User: The target is a glutathione S-transferase family protein from an unclassified Bradyrhizobium: MRPRVWTSDWYLFQGVCNVIIFQRIVGPQFFGTITDEAAIARAMPQARAVIAELSRLLGEQPFMVGDHLSLADLQAAPQASFLSLTPDWTELTAGHSNLVAWIERLEARPSFKSTTMAELTARAQAA

The starting design is a 64-residue minibinder: SVKEMTEMYEKKFRAAMAIKDRSQRLFRLAFIASEMQIIAGDMEAFRKDPEWQKLLQRVKEGLQ

This is the structural model for those sequences.
């Protein structure tokens, strides 16, 4: 039910956020690329739209589908967390403090602390 | 359900493996692995599911 509603929004989120995350962090740190500011600038209008939609869906709820953690949160969290490390996050979440609080809530979870950032770093470096 | 999610992540894995650019392919696979690990970390049904775990292992192998 709710995972099916997320499929289209999730692909849009991935598409734009992956550009920003790759250009700011992953490309430079792990693949020696130079940040492509034009690519980021082209992605920002849709990134703003997707972030605004996520903010609207979250509203005042602690999690995306209500008062309990669900797959909707867990599927979005790794990319949202990585995006939050970029300077673009500050612009994107202007007026959306609920999203800032939301990702901080997810990042505090043991499952998130024990695996996500260290695993991504280790796997990208080993390649 | 776990089965439906496994089918979804199988499709994500196949799409990522089809990416010709190595840096983009590895980037996408790393996030797929991270998503699957976080889900299993918070949800026992996924953590204990052999098909979920087999797929996760295949994604990790694609990173190497």
């Amino acid at each position: 039910m709710r995972p099916r509603v997320w499929t289209s929004d999730w692909y849009l989120f991935q598409g734009v956020c992956n550009v920003i995350i790759f250009q700011r962090i992953v490309g430079p740190q792990f693949f020696g690329t130079i940040t492509d500011e034009a690519a980021i600038a082209r992605a920002m209008p849709q990134a703003r739209a997707v972030i605004a939609e996520l903010s609207r869906l979250l509203g005042e709820q602690p999690f995306m589908v209500g008062d309990h953690l669900s797959l909707a949160d867990l599927q979005a969290a790794p990319q949202a967390s990585f995006l939050s490390l970029t300077p673009d996050w500050t612009e994107l979440t202007a007026g959306h403090s609920n999203l800032v609080a939301w990702i901080e809530r997810l990042e505090a979870r043991p499952s998130f602390k024990s695996t996500t950032m260290a695993e991504l770093t280790a796997r990208a470096q080993a390649a | 359900s776990v089965k439906e999610m496994t089918e979804m992540y199988e499709k994500k894995f196949r799409a990522a493996m089809a990416i010709k650019d190595r840096s983009q392919r590895l980037f996408r696979l790393a996030f797929i692995a991270s998503e699957m690990q976080i889900i299993a970390g918070d949800m026992e049904a996924f953590r204990k599911d052999p098909e979920w775990q087999k797929l996760l292992q295949r994604v990790k192998e694609g990173l190497q």

Where do they meet?

Reply: Mostly along the binder's second helix, which covers a largely hydrophobic stretch of the target, from Phe22 and Phe31 past Pro78 to Leu71 and Leu74. At that end, binder Asp42 forms a salt bridge with target Arg109, and the binder's first helix reaches target Gln75. All structures and outcomes here are computed predictions, with no binding measurements behind them.

User: What does binder Lys11 to Arg do?

Reply: Lys11, in the first helix, has no lasting contact with the target. Predicted binding is about the same. Arginine finds no partner either, and the starting design stays.

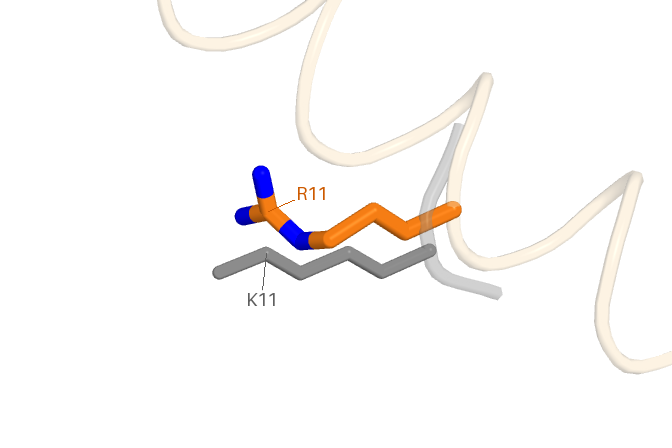
Lys11 to Arg, with the old side chain gray and the new one orange; target residues, blue in close-ups, are too distant to appear. The close-ups each come from a single predicted structure, whose polar contacts are dashed; the description keeps to bonds found in a majority of the models.

User: What about Ala30 to Glu with Asp42 to Asn?

Reply: In the second helix, Ala30 rests on target Leu120, while Asp42 touches target Leu69 and Leu74, pairs with Arg109 and hydrogen-bonds to Ser111. The candidate comes out behind in the prediction. It cannot be placed reliably on the target, so its contacts offer no explanation.

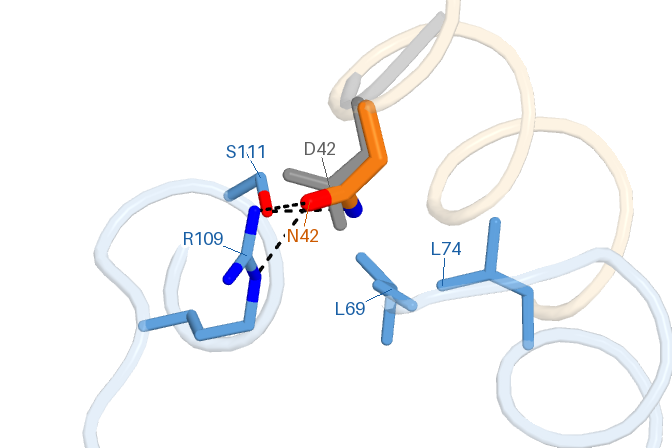
Asp42 to Asn, with target Leu69, Leu74, Arg109 and Ser111.

User: And Met8 to Tyr with Gln37 to Glu?

Reply: Met8, in the first helix, grazes target Gln75, and Gln37, in the second, grazes target Thr115. Predicted binding is stronger, making this the best design so far. Glu37 lies against target Thr115 and Thr116, hydrogen-bonding to the latter's backbone and side chain, while Tyr8 only brushes the target. A firmer hold on that stretch may explain the gain, though neither substitution is tested alone.

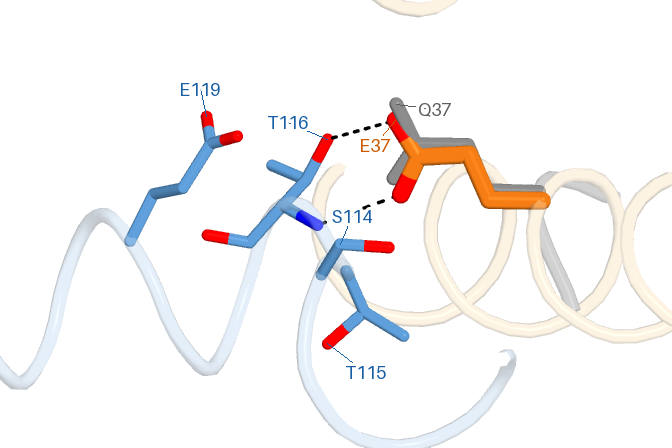
Gln37 to Glu, with target Ser114, Thr115, Thr116 and Glu119.

User: From there, what about Asp42 to Asn with Met43 to Ala?

Reply: Asp42 pairs with target Arg109, and Met43, in the following loop, covers target Leu71 and Leu74. The result is a predicted loss. Asn42 hydrogen-bonds to target Ser111 but forms no salt bridge, and Ala43 falls short of the leucines. The missing charge, the missing hydrophobic cover or both could be responsible.

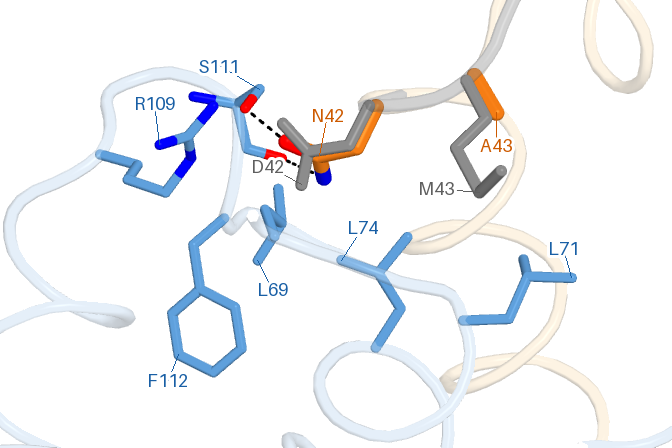
Asp42 to Asn and Met43 to Ala, near target Leu71, Leu74, Arg109 and Ser111.

User: How about Tyr9 to Asn with Ser23 to Val?

Reply: Tyr9 hydrogen-bonds to target Gln75, and Ser23, early in the second helix, meets target Phe22 and Phe31. The pair is predicted to destabilize the complex. Val23 keeps both aromatic neighbors, whereas the shorter Asn9 loses the hydrogen bond, a plausible but unproven cause.

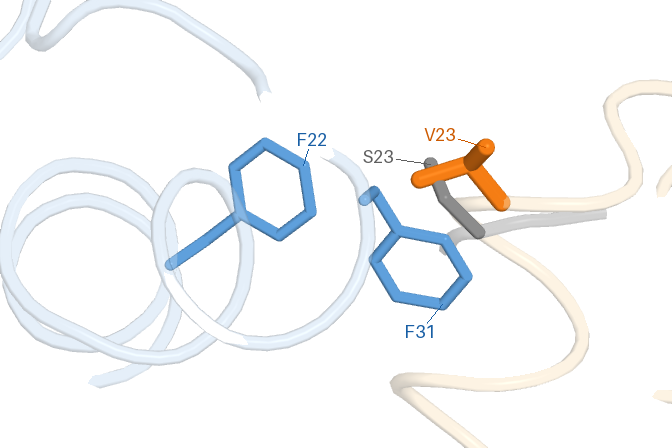
Ser23 to Val, beside target Phe22 and Phe31.

User: What happens with Ser34 to Asn and Asp42 to Trp?

Reply: Ser34, midway along the second helix, touches target Pro78, Thr115 and Met117, hydrogen-bonding to the Met117 backbone. Asp42 holds target Arg109 and Ser111. Predicted binding is much weaker. Asn34 only skims the surface, Trp42 makes neither the salt bridge nor the hydrogen bond, and binder Glu37 loses its packing against target Thr115 and Thr116. Disrupting both polar patches at once probably accounts for the large effect.

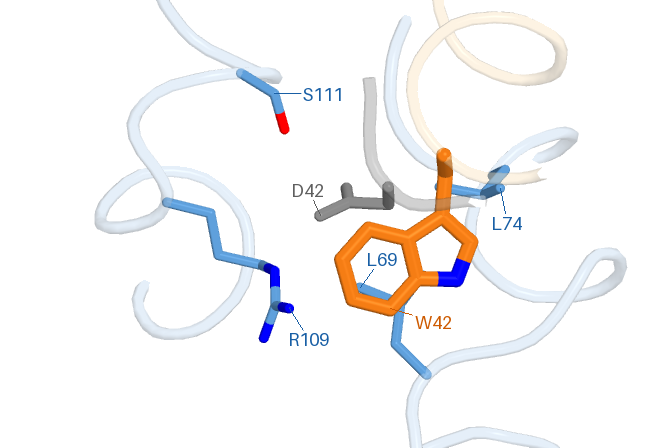
Asp42 to Trp, with target Leu69, Leu74, Arg109 and Ser111.

User: And Ile38 to Phe with Asp42 to Glu?

Reply: Ile38 sits against target Leu74, Pro78, Phe112 and Thr115, one helical turn from the binder's Asp42 and its salt bridge. This candidate comes out ahead in the prediction and becomes the best design so far. Phe38 lies among target Leu74, Ala77, Ser111 and Phe112, while Glu42 keeps the salt bridge and the hydrogen bond to target Ser111. The ring may fill this patch better, or the longer acid may reach its partners more comfortably.

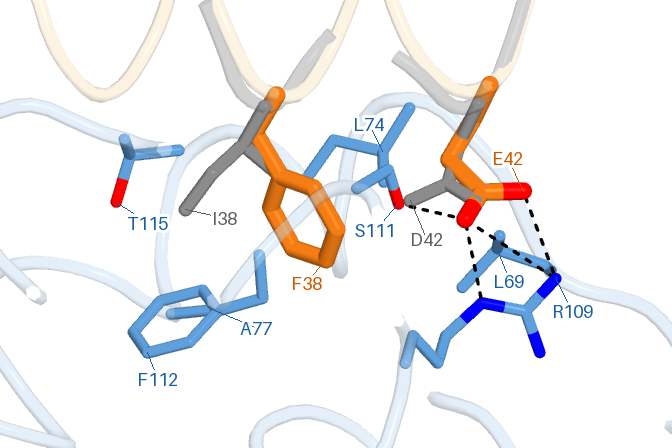
Ile38 to Phe and Asp42 to Glu, near target Leu74, Ala77, Arg109, Ser111 and Phe112.

User: On that design, what does Ser23 to Pro do?

Reply: Ser23 contacts target Phe22 and Phe31. The prediction is essentially unchanged, and the substitution is not kept. Proline meets the same rings, suggesting that the serine hydroxyl is dispensable.

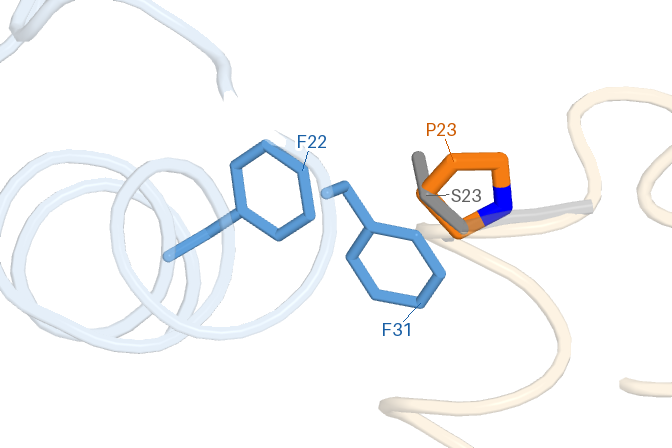
Ser23 to Pro, beside target Phe22 and Phe31.

User: What about Glu4 to Asp with Arg22 to Gln?

Reply: Both are peripheral, with Glu4 brushing target Met1 and Arg22 brushing target Phe31. The candidate is about level in the prediction and is set aside. Asp4 keeps its faint contact and Gln22 has no persistent one, so little seems to depend on either.

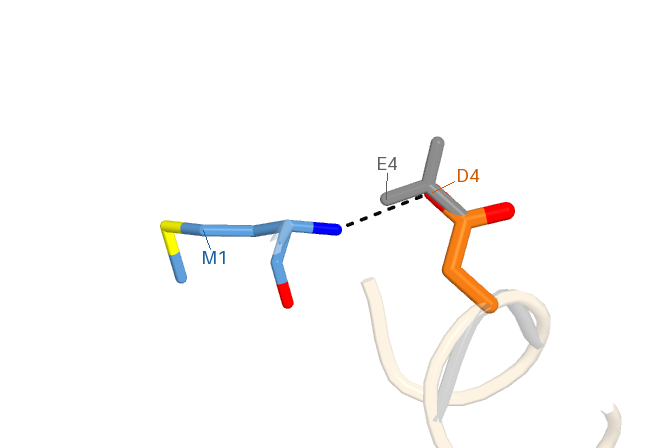
Glu4 to Asp, near target Met1.

User: How does binder Phe31 to Trp with Ile39 to Phe fare?

Reply: Both are in the second helix. The binder's Phe31 nestles among target Ile21, Pro78, Gln79, Phe82 and Met117, and Ile39 rests on target Leu71 and Leu74. The result is a large predicted loss. The binder shifts on the target: Trp31 leaves target Ile21, Phe39 reaches target Gln75, and binder Tyr9 loses its hydrogen bond to that glutamine. One or both larger side chains may be too bulky for the original fit.

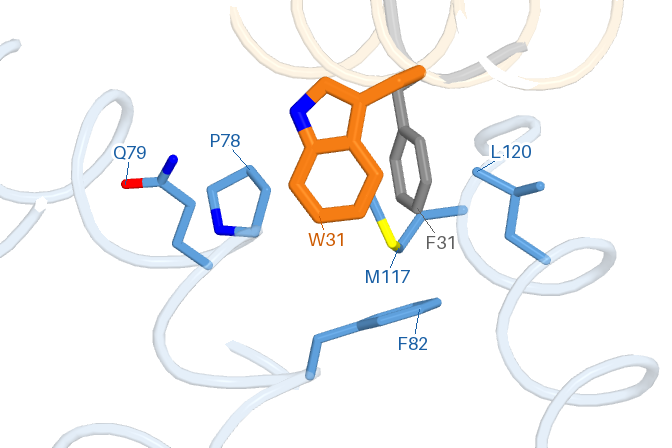
Binder Phe31 to Trp, with the old binder overlaid on the new pose, near target Pro78, Gln79, Phe82 and Met117.

User: What does Lys11 to Arg do in this background?

Reply: Lys11 still lies away from the target, and predicted binding again hardly moves. Arginine carries the same charge and engages nothing on the target, so lysine stays.

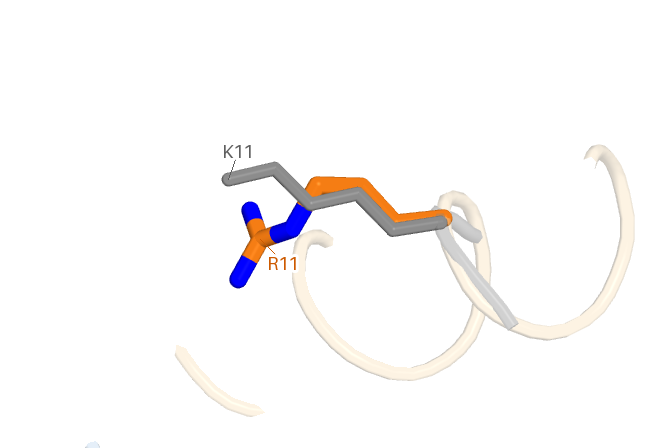
Lys11 to Arg, with no target residue near enough to draw.

User: And Glu4 to Asp with Ile39 to Leu?

Reply: Glu4 grazes target Met1, and Ile39 covers target Leu71 and Leu74. Predicted binding is weaker. Leu39 meets the same leucines, while Asp4 loses its faint contact and binder Tyr9 no longer lies snugly against target Gln75. Since Asp4 appeared earlier in a neutral pair, the changed branching at position 39 is the likelier cause, though it is not isolated.

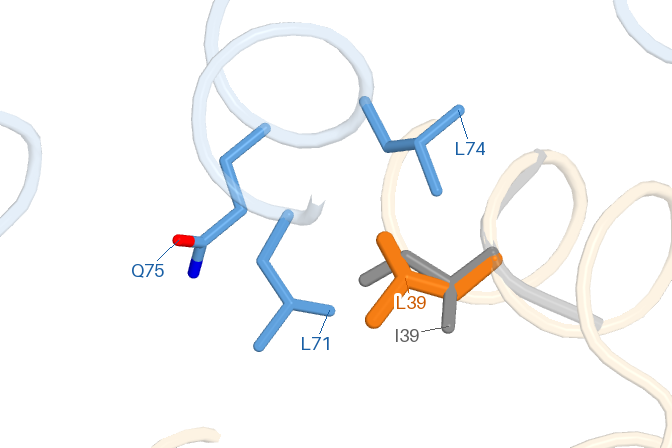
Ile39 to Leu, with target Leu71, Leu74 and Gln75.

User: What about Phe27 to Val?

Reply: Phe27, in the second helix, spreads over target Asn18, Ile21, Phe22 and Val26. The prediction shows no real difference, and phenylalanine stays. Val27 reaches only target Val26, so the contacts do not explain the tie. A residue can apparently touch a broad surface without being essential.

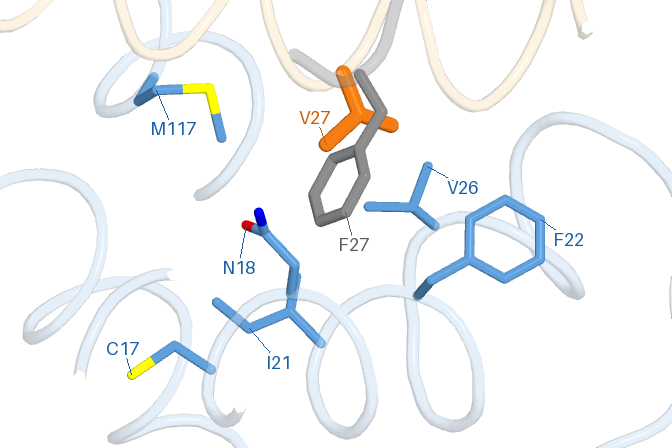
Phe27 to Val, with target Asn18, Ile21, Phe22 and Val26.

User: How about Tyr8 to Asn with Ser34 to Thr?

Reply: Tyr8 skims target Gln75, while Ser34 touches target Pro78 and hydrogen-bonds to the Met117 backbone. Predicted binding holds roughly steady, and neither substitution is kept. Asn8 has no lasting contact, but Thr34 preserves the hydrogen bond and adds target Thr115. Keeping a small side chain with a hydroxyl may be what makes this tolerable.

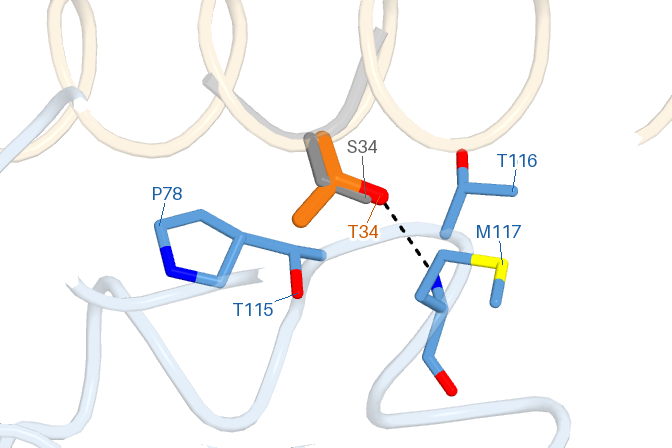
Ser34 to Thr, with target Pro78, Thr115, Thr116 and Met117.

User: What does binder Phe31 to Thr do?

Reply: That ring lies against target Ile21, Pro78, Gln79, Phe82 and Met117. Replacing it is predicted to stabilize the complex, and this becomes the best design so far. Thr31 touches only target Gln79, so added contact cannot account for the gain. Perhaps the ring is crowded here and a small polar residue suits the neighboring glutamine better, which would also fit the tryptophan candidate's result.

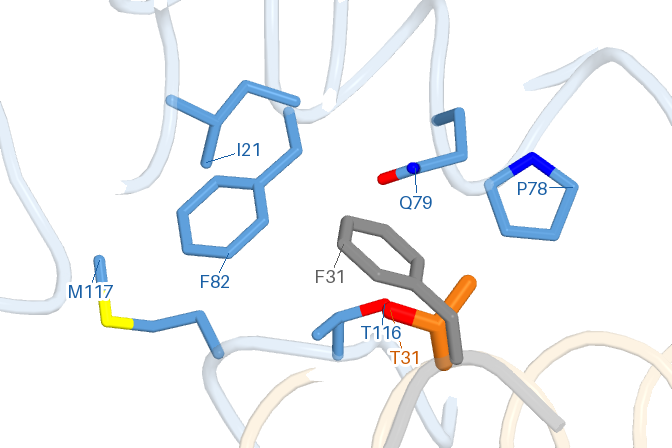
Binder Phe31 to Thr, with target Ile21, Pro78, Gln79 and Phe82.

User: From there, what about Thr31 to Phe with Glu37 to Asn?

Reply: Thr31 meets target Gln79, and Glu37 now only grazes target Ser114. The candidate comes out behind in the prediction. The restored ring regains target Ile21, Pro78 and Phe82, while Asn37 brushes target Thr115. This agrees with a preference for threonine at position 31, although losing the acid at 37 may contribute.

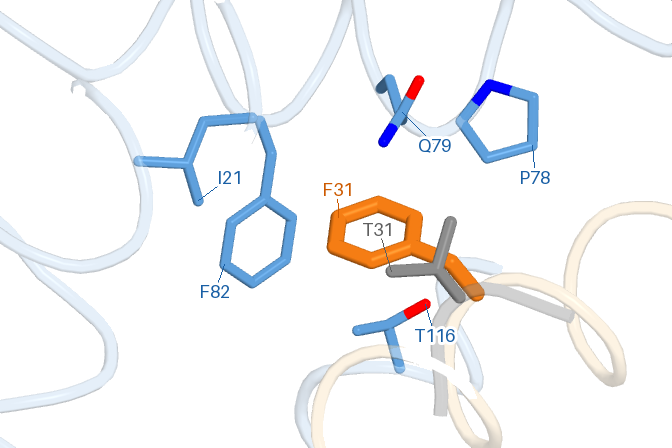
Thr31 to Phe, with target Ile21, Pro78, Gln79, Phe82 and Thr116.

User: And Phe38 to Met with Leu63 to Glu?

Reply: Phe38 sits among target Leu74, Ala77, Ser111 and Phe112, while Leu63, in the fourth helix, has no persistent contact. Together the substitutions give a predicted loss. Met38 keeps the same neighbors, and Glu63 just reaches target Arg123. A flexible methionine may fill the patch less well than a rigid ring, but an effect of the new charge cannot be excluded.

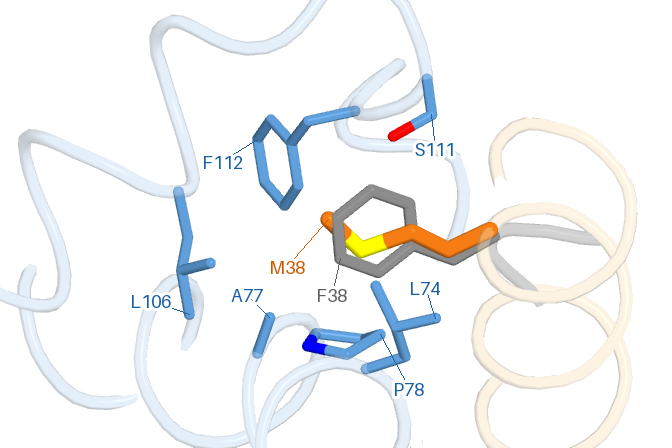
Phe38 to Met, with target Leu74, Ala77, Ser111 and Phe112.

User: What happens with Glu42 to Gln?

Reply: Glu42 lies against target Leu69 and Leu74, forms the salt bridge with Arg109 and hydrogen-bonds to Ser111. Predicted binding is weaker. Gln42 hydrogen-bonds to both polar partners, but the salt bridge is gone. Because this lone substitution keeps nearly the same shape, it points to the negative charge as what matters.

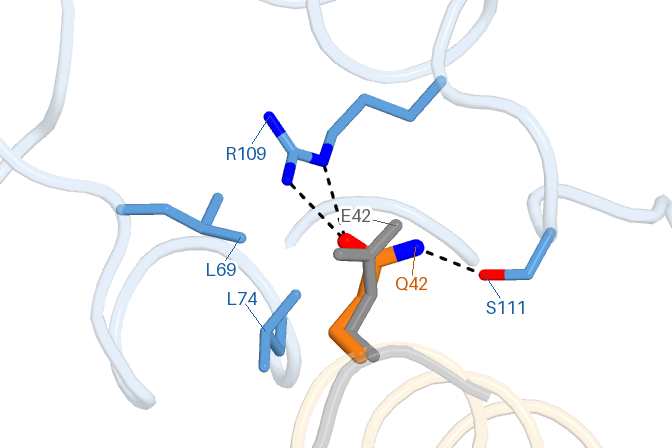
Glu42 to Gln, with target Leu69, Leu74, Arg109 and Ser111.

User: Which design is best overall?

Reply: The one carrying Met8 to Tyr, Phe31 to Thr, Gln37 to Glu, Ile38 to Phe and Asp42 to Glu. It comes out far ahead of the start in the prediction, with a confidently modelled interface in which Tyr8 now rests on target Met1 and Pro3.

Its sequence is: SVKEMTEYYEKKFRAAMAIKDRSQRLFRLATIASEMEFIAGEMEAFRKDPEWQKLLQRVKEGLQ

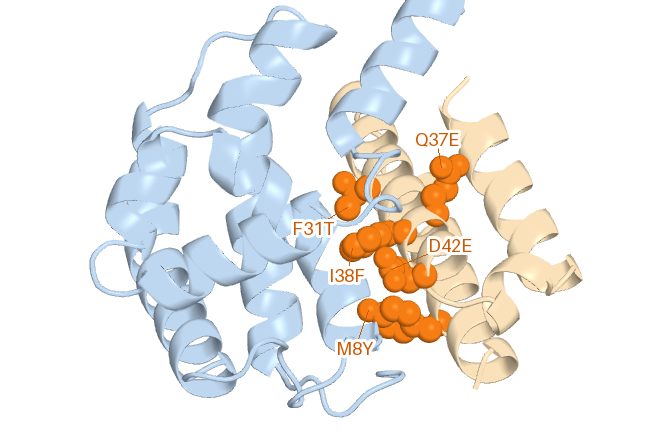
The final complex, with the target pale blue, the binder pale orange and side chains that differ from the start as orange spheres.

User: So what does this target want from a binder?

Reply: The predictions most clearly favor an acid at binder position 42, facing target Arg109 and Ser111; every candidate without one falls behind. Beside it, they favor hydrophobic cover for target Leu71, Leu74 and Phe112, supplied by binder Phe38, Ile39 and Met43. They also lean toward binder Tyr9 reaching target Gln75, serine or threonine at 34 near target Pro78, and glutamate at 37, although the evidence for these and the hydrophobic positions comes from paired substitutions.

At binder position 31, small, polar threonine does better than phenylalanine despite touching less, while positions 11, 23 and 27 each tolerate a change. The predictions argue against neutralizing position 42, enlarging 31 and 39 together, or assuming that more contact means stronger binding.